# Nanobody design review: putative pterin-4-alpha-carbinolamine dehydratase

Target, putative pterin-4-alpha-carbinolamine dehydratase: MSLADNKCIPCRGGVPPLTESQAMNLLGQLDSSWELTNSATHLQRSYLFKNFVHAMDFANKLADVAEEEGHHPELHIGWGKCTVDLWTHKINGLTESDFFLAAKSDRVLEIVRSATEGIQP

Starting nanobody, numbered sequentially rather than by an antibody scheme: QVQLQESGGGLVQAGGSLRLSCAASGYIEDIYAMAWYRQAPGKEREFVAAIDIDGITDYADSVKGRFTISRDNAKNTVYLQMNSLKPEDTAVYYCAAYVERDSRYRLYWGQGTQVTVSS

Co-folded model of the target and the binder:
């Protein structure tokens, strides 16, 4: 079962935060470019692109996924780069939904790369 | 910075046993845990077992009671003892090192070793 196949669950304060150990075990199921930051309370990856337009295209497609899932990243977009920063605000920490959205973000990258043909990861 | 070398994979009949080894080298001072993951053809990588510097272990439900992770106190080597092997255990097994530096956590990976369980 892929992390990207799971539906994000809205946090209403009843979902306990993942422990560092649990978060690291899930991190191992993601692309090796993901890391935990802020003392294992955030999940982060920077994506690189040919130019600003491609970075914006990725960001817009990821936004569509985030809206459908009801779970939203913080994005930092620059020329040729989009940094995705995930955490669950209500608990100031990580939930499984952060990892589900991270995996979905990686699938969005594959869609964008397929559309531009010949861009290697 | 961290290099991991797996060994011990191979072909084994169902019900058999194998022992995998993973030796860590390079900049190993920031390793706080080591783990095994596996990936079967056409499937995504899944967690198998982990052991931290204090010897605390964690296992995936699918391997509890059959697999044992252990650590060599004298070396930066971890082992995965795999007993009662099933065809479903067929996969490439990857060693991972859990590294923390400046409040950032990442994994370093070995090249993988193939385990094939025939019925």
């Amino acid at each position: 079962m892929s992390l990207a196949d799971n539906k994000c669950i809205p946090c209403r304060g009843g979902v306990p935060p993942l422990t560092e150990s649990q978060a690291m075990n899930l991190l191992g199921q993601l692309d090796s470019s993901w890391e935990l930051t802020n003392s294992a309370t955030h999940l982060q990856r920077s994506y690189l692109f040919k130019n600003f337009v491609h970075a914006m295209d990725f960001a817009n497609k990821l936004a569509d996924v985030a809206e459908e899932e009801g779970h939203h990243p913080e994005l930092h977009i620059g020329w040729g780069k989009c940094t995705v920063d995930l955490w669950t605000h209500k608990i100031n920490g990580l939930t499984e939904s952060d990892f589900f959205l991270a995996a979905k973000s990686d699938r969005v990258l594959e869609i964008v790369r397929s559309a531009t043909e010949g861009i290697q990861p | 910075q961290v290099q991991l070398q797996e060994s011990g994979g191979g072909l084994v009949q169902a019900g058999g046993s194998l022992r995998l080894s993973c030796a860590a080298s390079g900049y190993i001072e920031d390793i706080y845990a080591m783990a095994w993951y596996r990936q079967a053809p056409g499937k995504e990588r899944e967690f198998v077992a982990a052991i931290d510097i204090d010897g605390i272990t964690d296992y995936a439900d699918s391997v509890k009671g059959r697999f044992t992770i252990s650590r060599d106190n004298a070396k930066n080597t971890v082992y995965l003892q795999m007993n009662s092997l099933k065809p479903e255990d067929t996969a490439v097994y990857y060693c991972a090192a859990y590294v923390e530096r400046d409040s950032r956590y990442r994994l370093y990976w070995g090249q993988g070793t193939q385990v094939t369980v025939s019925s």

All structures and binding outcomes were computed predictions, not measurements.

## Trial 1

The binder first received p.Tyr98Phe + p.Ser103Gly in CDR3. Tyr98 had rested against target Met24 and hydrogen-bonded to Asn25, while Ser103 had shared a backbone hydrogen bond with target Ser39.

The variant ranked lower than the starting design. Phe98 kept the Met24 contact, and Gly103 bonded to the backbones of both target Asn38 and Ser39. Losing the hydroxyl that reached Asn25 may have outweighed that gain in this background.

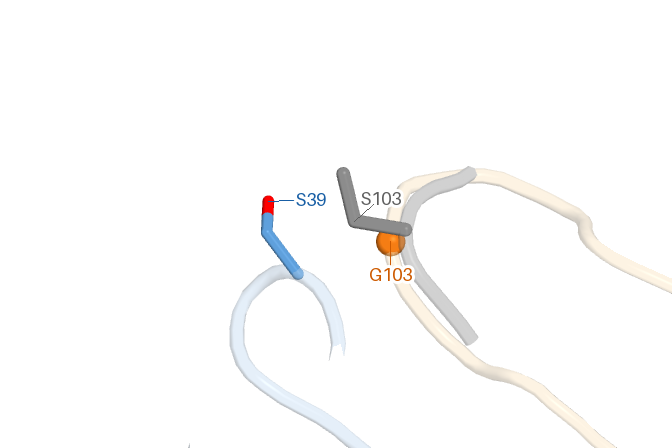
The p.Ser103Gly site, with the old side chain in gray, the new residue in orange and target Ser39 in blue. Dashes in these pictures mark polar contacts in a single prediction; the text counts only contacts that most of the models share.

## Trial 2

Next came p.Asp58Gln + p.Arg104Asn + p.Tyr105Val + p.Leu107Lys. Asp58 had hydrogen-bonded to target Asn25, Arg104 had formed a salt bridge with target Glu35, and Leu107 had covered target Met24, Leu27 and Gly28. Tyr105 had lain among target Glu20, Met24, Leu36, Ser39 and Ala40, bonding to Glu20 and the Leu36 backbone.

By the model, this variant was far less likely to bind than the start. It could not be placed reliably, perhaps because it gave up a charge pair and much nonpolar packing at once.

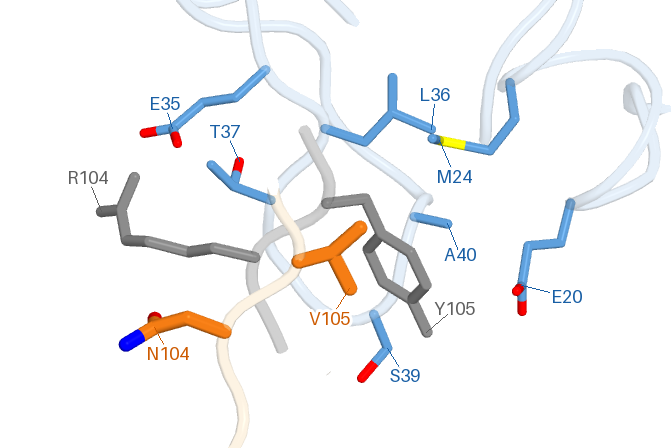
Substitutions p.Tyr105Val + p.Arg104Asn, laid onto the earlier pose beside target Glu20, Met24, Glu35 and Leu36.

## Trial 3

This trial applied p.Tyr32Glu + p.Asp58Ser + p.Ser103Tyr + p.Tyr105Glu. Tyr32, in CDR1, had only grazed target Glu20 and Met24. The other three had hydrogen-bonded to target Asn25, Ser39 and Glu20, respectively.

The modelled interaction became much weaker than at the start, and no dependable pose emerged. Two new carboxylates near target Glu20 could have caused repulsion.

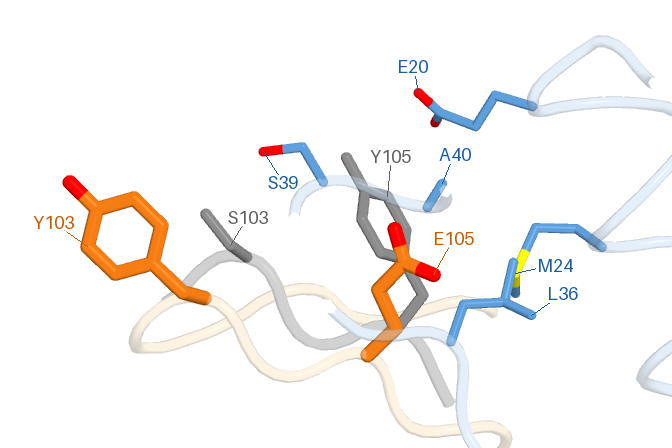
Substitutions p.Tyr105Glu + p.Ser103Tyr, superposed on the earlier pose with target Glu20, Met24 and Ser39.

## Trial 4

The pair p.Tyr105Ser + p.Leu107Thr replaced two binder residues that had touched Met24 on the target's helix. Tyr105 had also reached Leu36 on a target strand.

The change was predicted to diminish binding greatly relative to the start, and the binder's position was left uncertain. The small polar replacements probably could not fill the space between helix and strand.

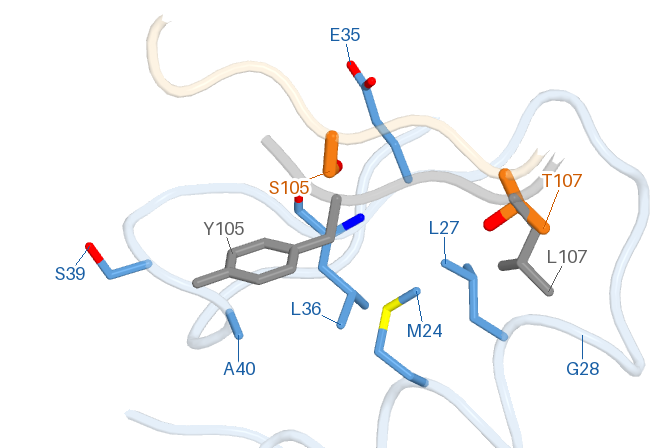
Substitutions p.Tyr105Ser + p.Leu107Thr, laid onto the earlier pose near target Met24, Leu27, Gly28 and Leu36.

## Trial 5

The set p.Asp58Leu + p.Ser103Thr + p.Arg104Leu + p.Tyr105Lys altered the binder's polar partners for target Asn25, Ser39, Glu35 and Glu20, respectively.

It ranked lower than the start. The nanobody adopted a different pose, with Leu58 against target Lys61 and Val65 and Lys105 in a salt bridge with target Glu110. Thr103 and Leu104 found no lasting partners. The new site apparently did not compensate for the original contacts.

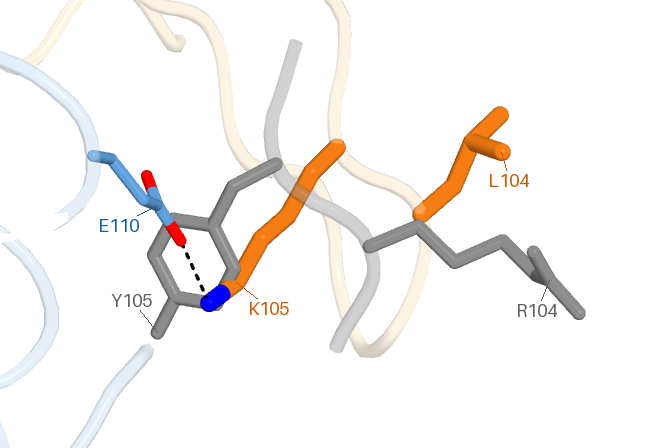
Substitutions p.Tyr105Lys + p.Arg104Leu and target Glu110, with the old binder laid onto the new pose.

## Trial 6

A continuous stretch of CDR3 changed with p.Ser103Asp + p.Arg104Gln + p.Tyr105Lys + p.Arg106Gln. The first three residues had run along the target between Glu35 and Ala40, while Arg106 had just brushed target Met24, Leu27 and Glu35.

Compared with the start, binding was far less likely by the model, which offered no trustworthy arrangement. Removing both arginines near Glu35, along with the tyrosine ring, may have loosened the loop.

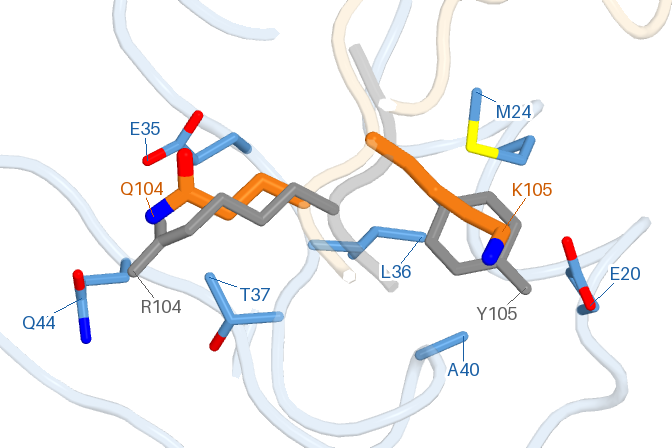
Substitutions p.Tyr105Lys + p.Arg104Gln with target Glu20, Met24, Glu35 and Gln44.

## Trial 7

The starting design next received p.Tyr32Met + p.Arg104Ile + p.Tyr105Ser + p.Arg106Tyr. Tyr32 and Arg106 had been peripheral, whereas Arg104 had engaged target Glu35 and Thr37, and Tyr105 had spanned target Met24 and Leu36.

The variant ranked far lower, so the start remained the best design so far. No reliable contacts could be read. Plausibly, losing the salt bridge and the bulk at binder position 105 was too costly.

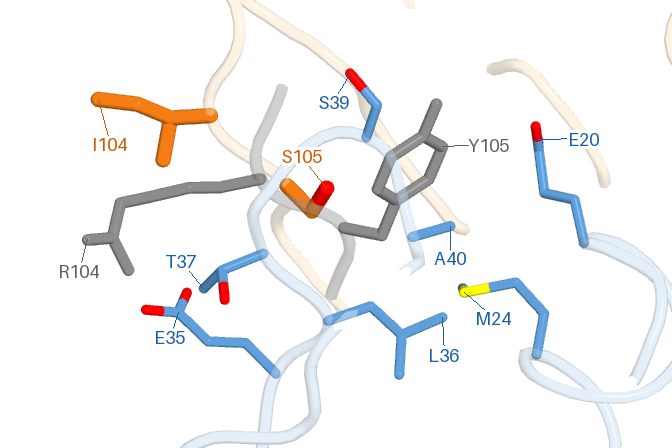
Substitutions p.Tyr105Ser + p.Arg104Ile, superposed on the earlier pose with target Met24, Glu35, Leu36 and Thr37.

## Trial 8

Two aromatic residues became aliphatic in p.Tyr32Ile + p.Tyr105Leu. Tyr32 had scarcely reached target Glu20 and Met24, while Tyr105 had contacted both, along with Leu36, Ser39 and Ala40.

The modelled interaction grew stronger, making this the best design so far. Ile32 now sat against target Met24. Leu105 kept the Met24 and Leu36 packing and the backbone bond, but lost the bond to Glu20. Elsewhere, binder Tyr98 replaced Tyr37 in bonding to the Met24 backbone, binder Leu107 left Met24, and binder Glu100 approached the like-charged target Glu20. A better nonpolar fit around Met24 may have outweighed the costs.

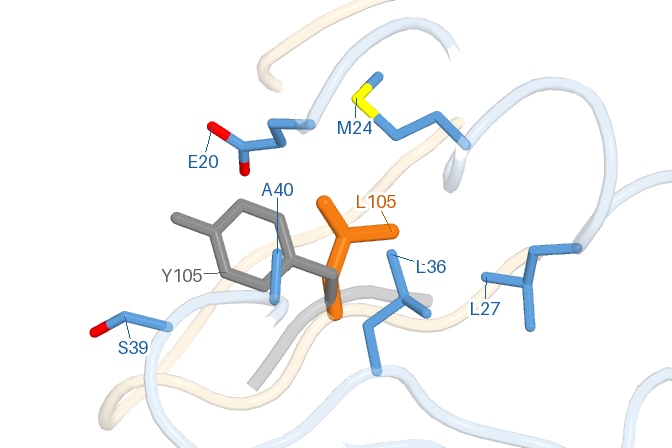
Substitution p.Tyr105Leu among target Glu20, Met24, Leu27 and Leu36.

## Trial 9

With Ile32 carried forward, the binder received p.Ala33Ile + p.Glu100Tyr + p.Arg104Leu + p.Leu105Tyr. Ala33 had skimmed target Met24, and Glu100 had lain near target Glu20. Arg104 had engaged target Glu35, Thr37 and Gln44, and Leu105 had touched target Met24 and Leu36.

These substitutions were predicted to diminish binding sharply and were dropped. The pose was unresolved. Since Tyr105 had fitted before, the loss of Arg104's polar contacts or crowding at binder positions 33 and 100 seemed likelier causes.

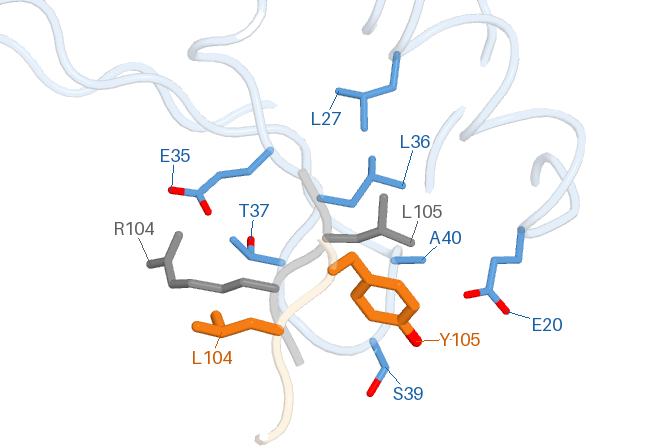
Substitutions p.Leu105Tyr + p.Arg104Leu beside target Glu20, Glu35, Leu36 and Thr37.

## Trial 10

This trial combined p.Ala33Arg + p.Tyr98Phe + p.Ser103Gly + p.Leu105Tyr. Tyr98 and Leu105 had pressed on target Met24, which Ala33 hardly reached, and Tyr98 had also bonded to its backbone. Ser103 had paired with the backbones of target Asn38 and Ser39.

The variant ranked higher than the trial 8 design and became the best design so far. Arg33 lay against Met24 and hydrogen-bonded to target Ser21 and Asn25. Tyr105 recovered its broad contacts and its bond to target Glu20, while Phe98 kept its packing and Gly103 its backbone bonds. Binder framework residues Tyr37 and Phe47 reached target Gln29, and binder Glu100 no longer lay close to Glu20.

Phe98 and Gly103 had ranked lower together in trial 1, so context seemed to matter. Arg33, with its long stem and hydrogen-donating tip, may have made the Tyr98 hydroxyl dispensable.

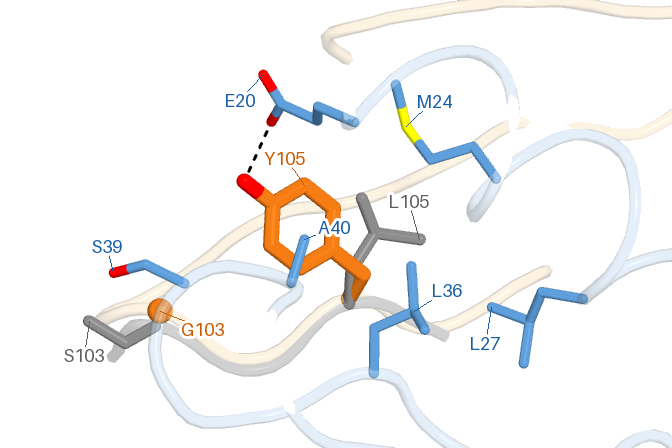
Substitutions p.Leu105Tyr + p.Ser103Gly with target Glu20, Met24, Leu36 and Ser39.

## Trial 11

The pair p.Arg33Met + p.Gly103Ile followed. Arg33 had contacted target Ser21, Met24 and Asn25, and Gly103 had bonded to the target loop at Asn38 and Ser39.

By the model, the variant was much less likely to bind than the trial 10 design, and it had no convincing placement. Methionine could not reproduce arginine's hydrogen bonds, and branched isoleucine may have strained the CDR3 backbone.

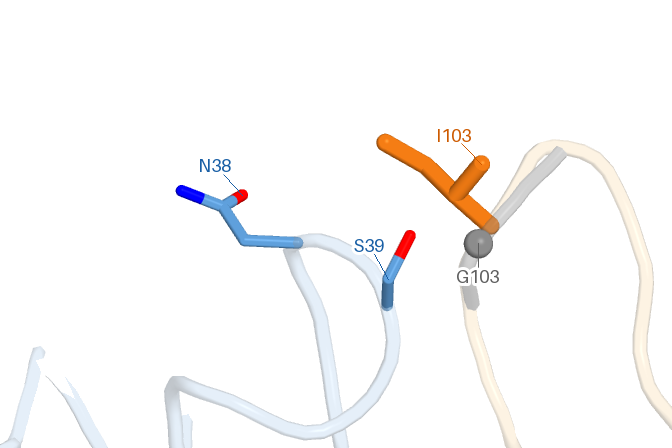
Substitution p.Gly103Ile next to target Asn38 and Ser39.

## Trial 12

Here the substitutions were p.Met34Arg + p.Arg106Lys. Binder Met34 had made no persistent target contact, while Arg106 had by now formed a salt bridge with target Glu35.

Predicted binding was essentially unchanged, and the trial 10 design was retained. Arg34 also found no partner, and Lys106 only grazed Glu35. That salt bridge therefore seemed to contribute little, perhaps because binder Arg104 could still pair with Glu35.

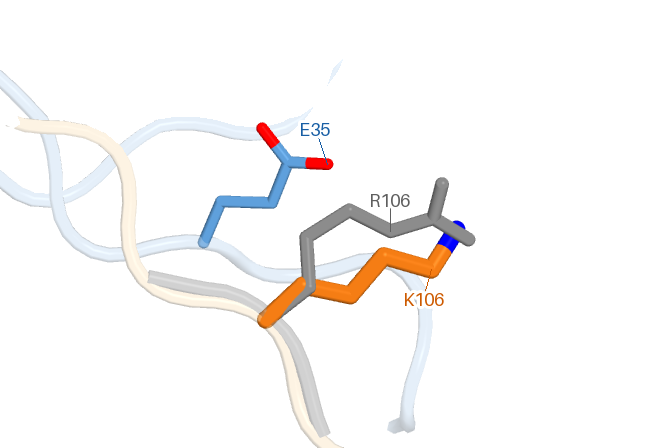
Substitution p.Arg106Lys beside target Glu35.

## Trial 13

Two binder arginines were exchanged in p.Arg33Leu + p.Arg106Asn. Arg33 had bonded to target Ser21 and Asn25, and Arg106 had paired with target Glu35.

The modelled interaction became far weaker than in the best design so far, with no well-defined pose. Because the Arg106 salt bridge had appeared expendable, suspicion fell on the lost Arg33 bonds, although removing the charge at 106 could also have mattered.

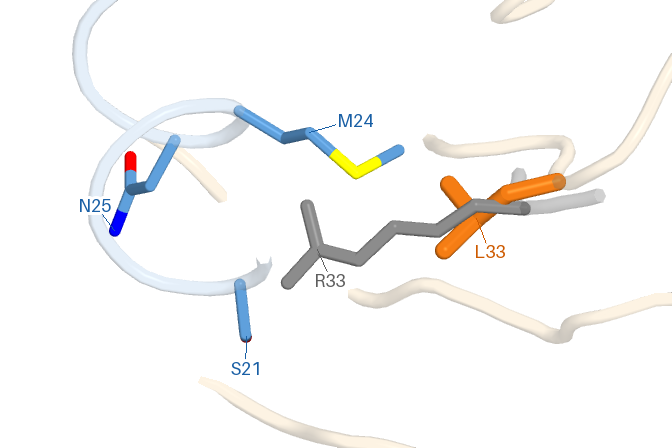
Substitution p.Arg33Leu with target Ser21, Met24 and Asn25.

## Trial 14

The next set was p.Arg33Lys + p.Asp58Phe + p.Tyr105Ala + p.Leu107Lys. Arg33 and Asp58 had both bonded to target Asn25, Tyr105 had bridged target Met24 and Leu36, and Leu107 had touched target Leu27.

It ranked far below the trial 10 design. The pose shifted, bringing Lys33 into a salt bridge with target Glu20 and Phe58 against the same residue. Ala105 merely brushed target Trp34 and Glu35, while Lys107 bonded to the backbones of target Leu27 and Leu30. Binder Tyr37 and Arg45 lost hydrogen bonds to the target backbone. The new contacts apparently could not replace the earlier fit.

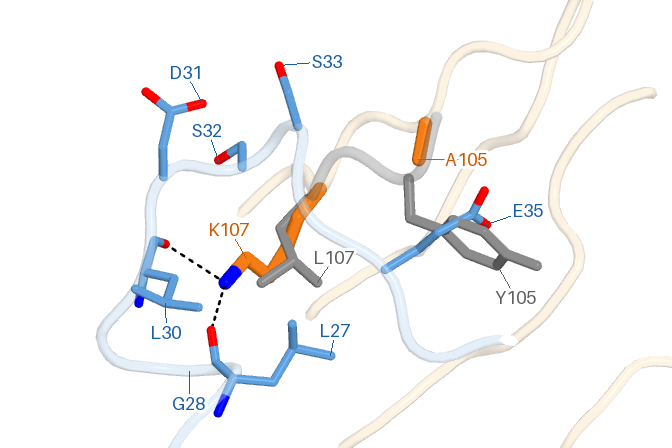
Substitutions p.Tyr105Ala + p.Leu107Lys near target Leu27, Leu30, Ser32 and Glu35, with the old binder laid onto the new pose.

## Trial 15

The binder then received p.Ile32Tyr + p.Arg33Lys + p.Phe98Tyr + p.Tyr105Phe. All four old residues had touched target Met24. Arg33 had also bonded to target Ser21 and Asn25, and Tyr105 to target Glu20.

Against the best design so far, the set was predicted to diminish binding greatly. Tyr32, Tyr98 and Phe105 still met Met24, but Lys33 hardly reached Ser21 and Phe105 lacked the hydroxyl for Glu20. Framework contacts with target Gln29 also disappeared. This suggested that packing alone could not make up for the missing hydrogen bonds.

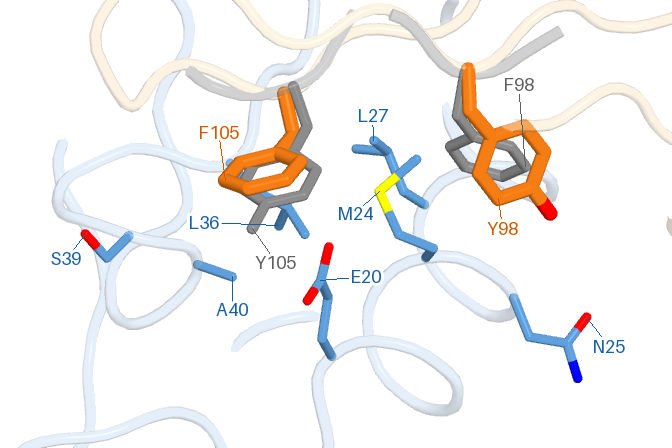
Substitutions p.Tyr105Phe + p.Phe98Tyr among target Glu20, Met24, Asn25 and Leu36.

## Trial 16

With p.Arg33Ile + p.Gly103Thr, beta-branched residues replaced the binder's partners for target Ser21 and Asn25 on the helix and Asn38 and Ser39 in the loop.

The model rated binding far less likely than for the trial 10 design and gave no dependable complex. As in trial 11, lost arginine bonds, branching at binder position 103, or both could have been responsible.

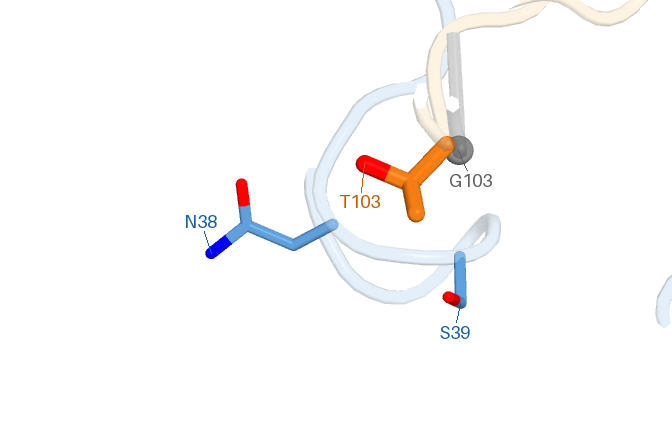
Substitution p.Gly103Thr beside target Asn38 and Ser39.

## Trial 17

This trial applied p.Asp58Asn + p.Leu107Ala. Asp58, in CDR2, had hydrogen-bonded to target Asn25, and Leu107 had rested on target Leu27.

The pair was predicted to boost binding over the trial 10 design and was kept. Asn58 bonded to both target Ser21 and Asn25, while Ala107 only skimmed target Ser32. Binder Arg33 gained packing against Ser21, and binder Phe98 against Leu27. An amide able to donate and accept hydrogen bonds may have suited this polar patch, and the smaller alanine may have let Phe98 settle closer. Neither substitution was tested alone.

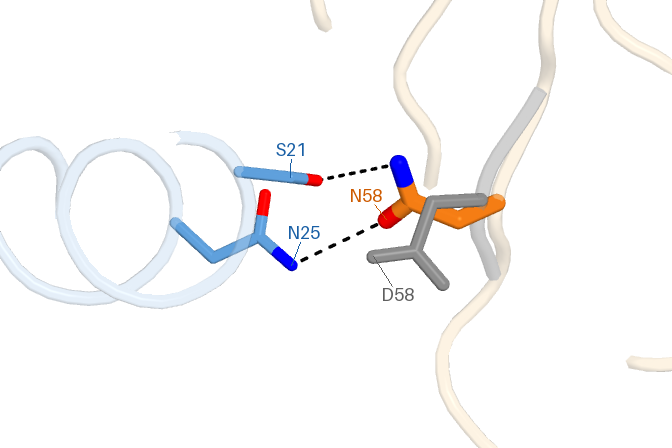
Substitution p.Asp58Asn with target Ser21 and Asn25.

## The final design and what the predictions favored

The trial 17 design was the best overall and ranked far higher than the start, with a confidently predicted interface. It carried p.Tyr32Ile + p.Ala33Arg + p.Asp58Asn + p.Tyr98Phe + p.Ser103Gly + p.Leu107Ala.

Final sequence: QVQLQESGGGLVQAGGSLRLSCAASGYIEDIIRMAWYRQAPGKEREFVAAIDIDGITNYADSVKGRFTISRDNAKNTVYLQMNSLKPEDTAVYYCAAFVERDGRYRAYWGQGTQVTVSS

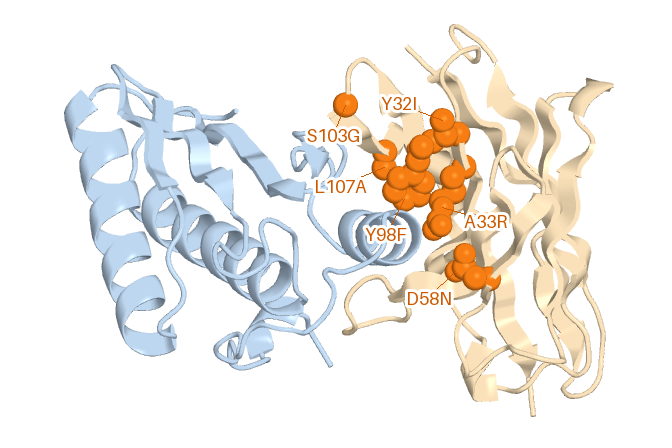
The final complex, with the target in pale blue, the binder in pale orange and side chains that differ from the start as orange spheres.

On the target helix, the predictions favored nonpolar cover for Met24, from binder Ile32 and Phe98, beside hydrogen-bond partners for Ser21 and Asn25, from binder Arg33 and Asn58. Binder framework residues Tyr37, Arg45, Phe47 and Trp109 extended the interface around target Gly28 and Gln29 but were never varied.

Along the target's strand and loop, the predictions favored a small residue at binder position 103 for backbone pairing, Arg104 opposite target Glu35, and a large uncharged side chain at 105. Leucine was accommodated there, and tyrosine also reached target Glu20. Binder position 106 tolerated lysine, and 107 could be alanine.

The changes to avoid, by the model, were replacing binder Arg33 (even with lysine) or Arg104, placing bulky or branched residues at 103, and making 105 small or charged. Each was tried only alongside other substitutions, so these remained inferences from recurring patterns.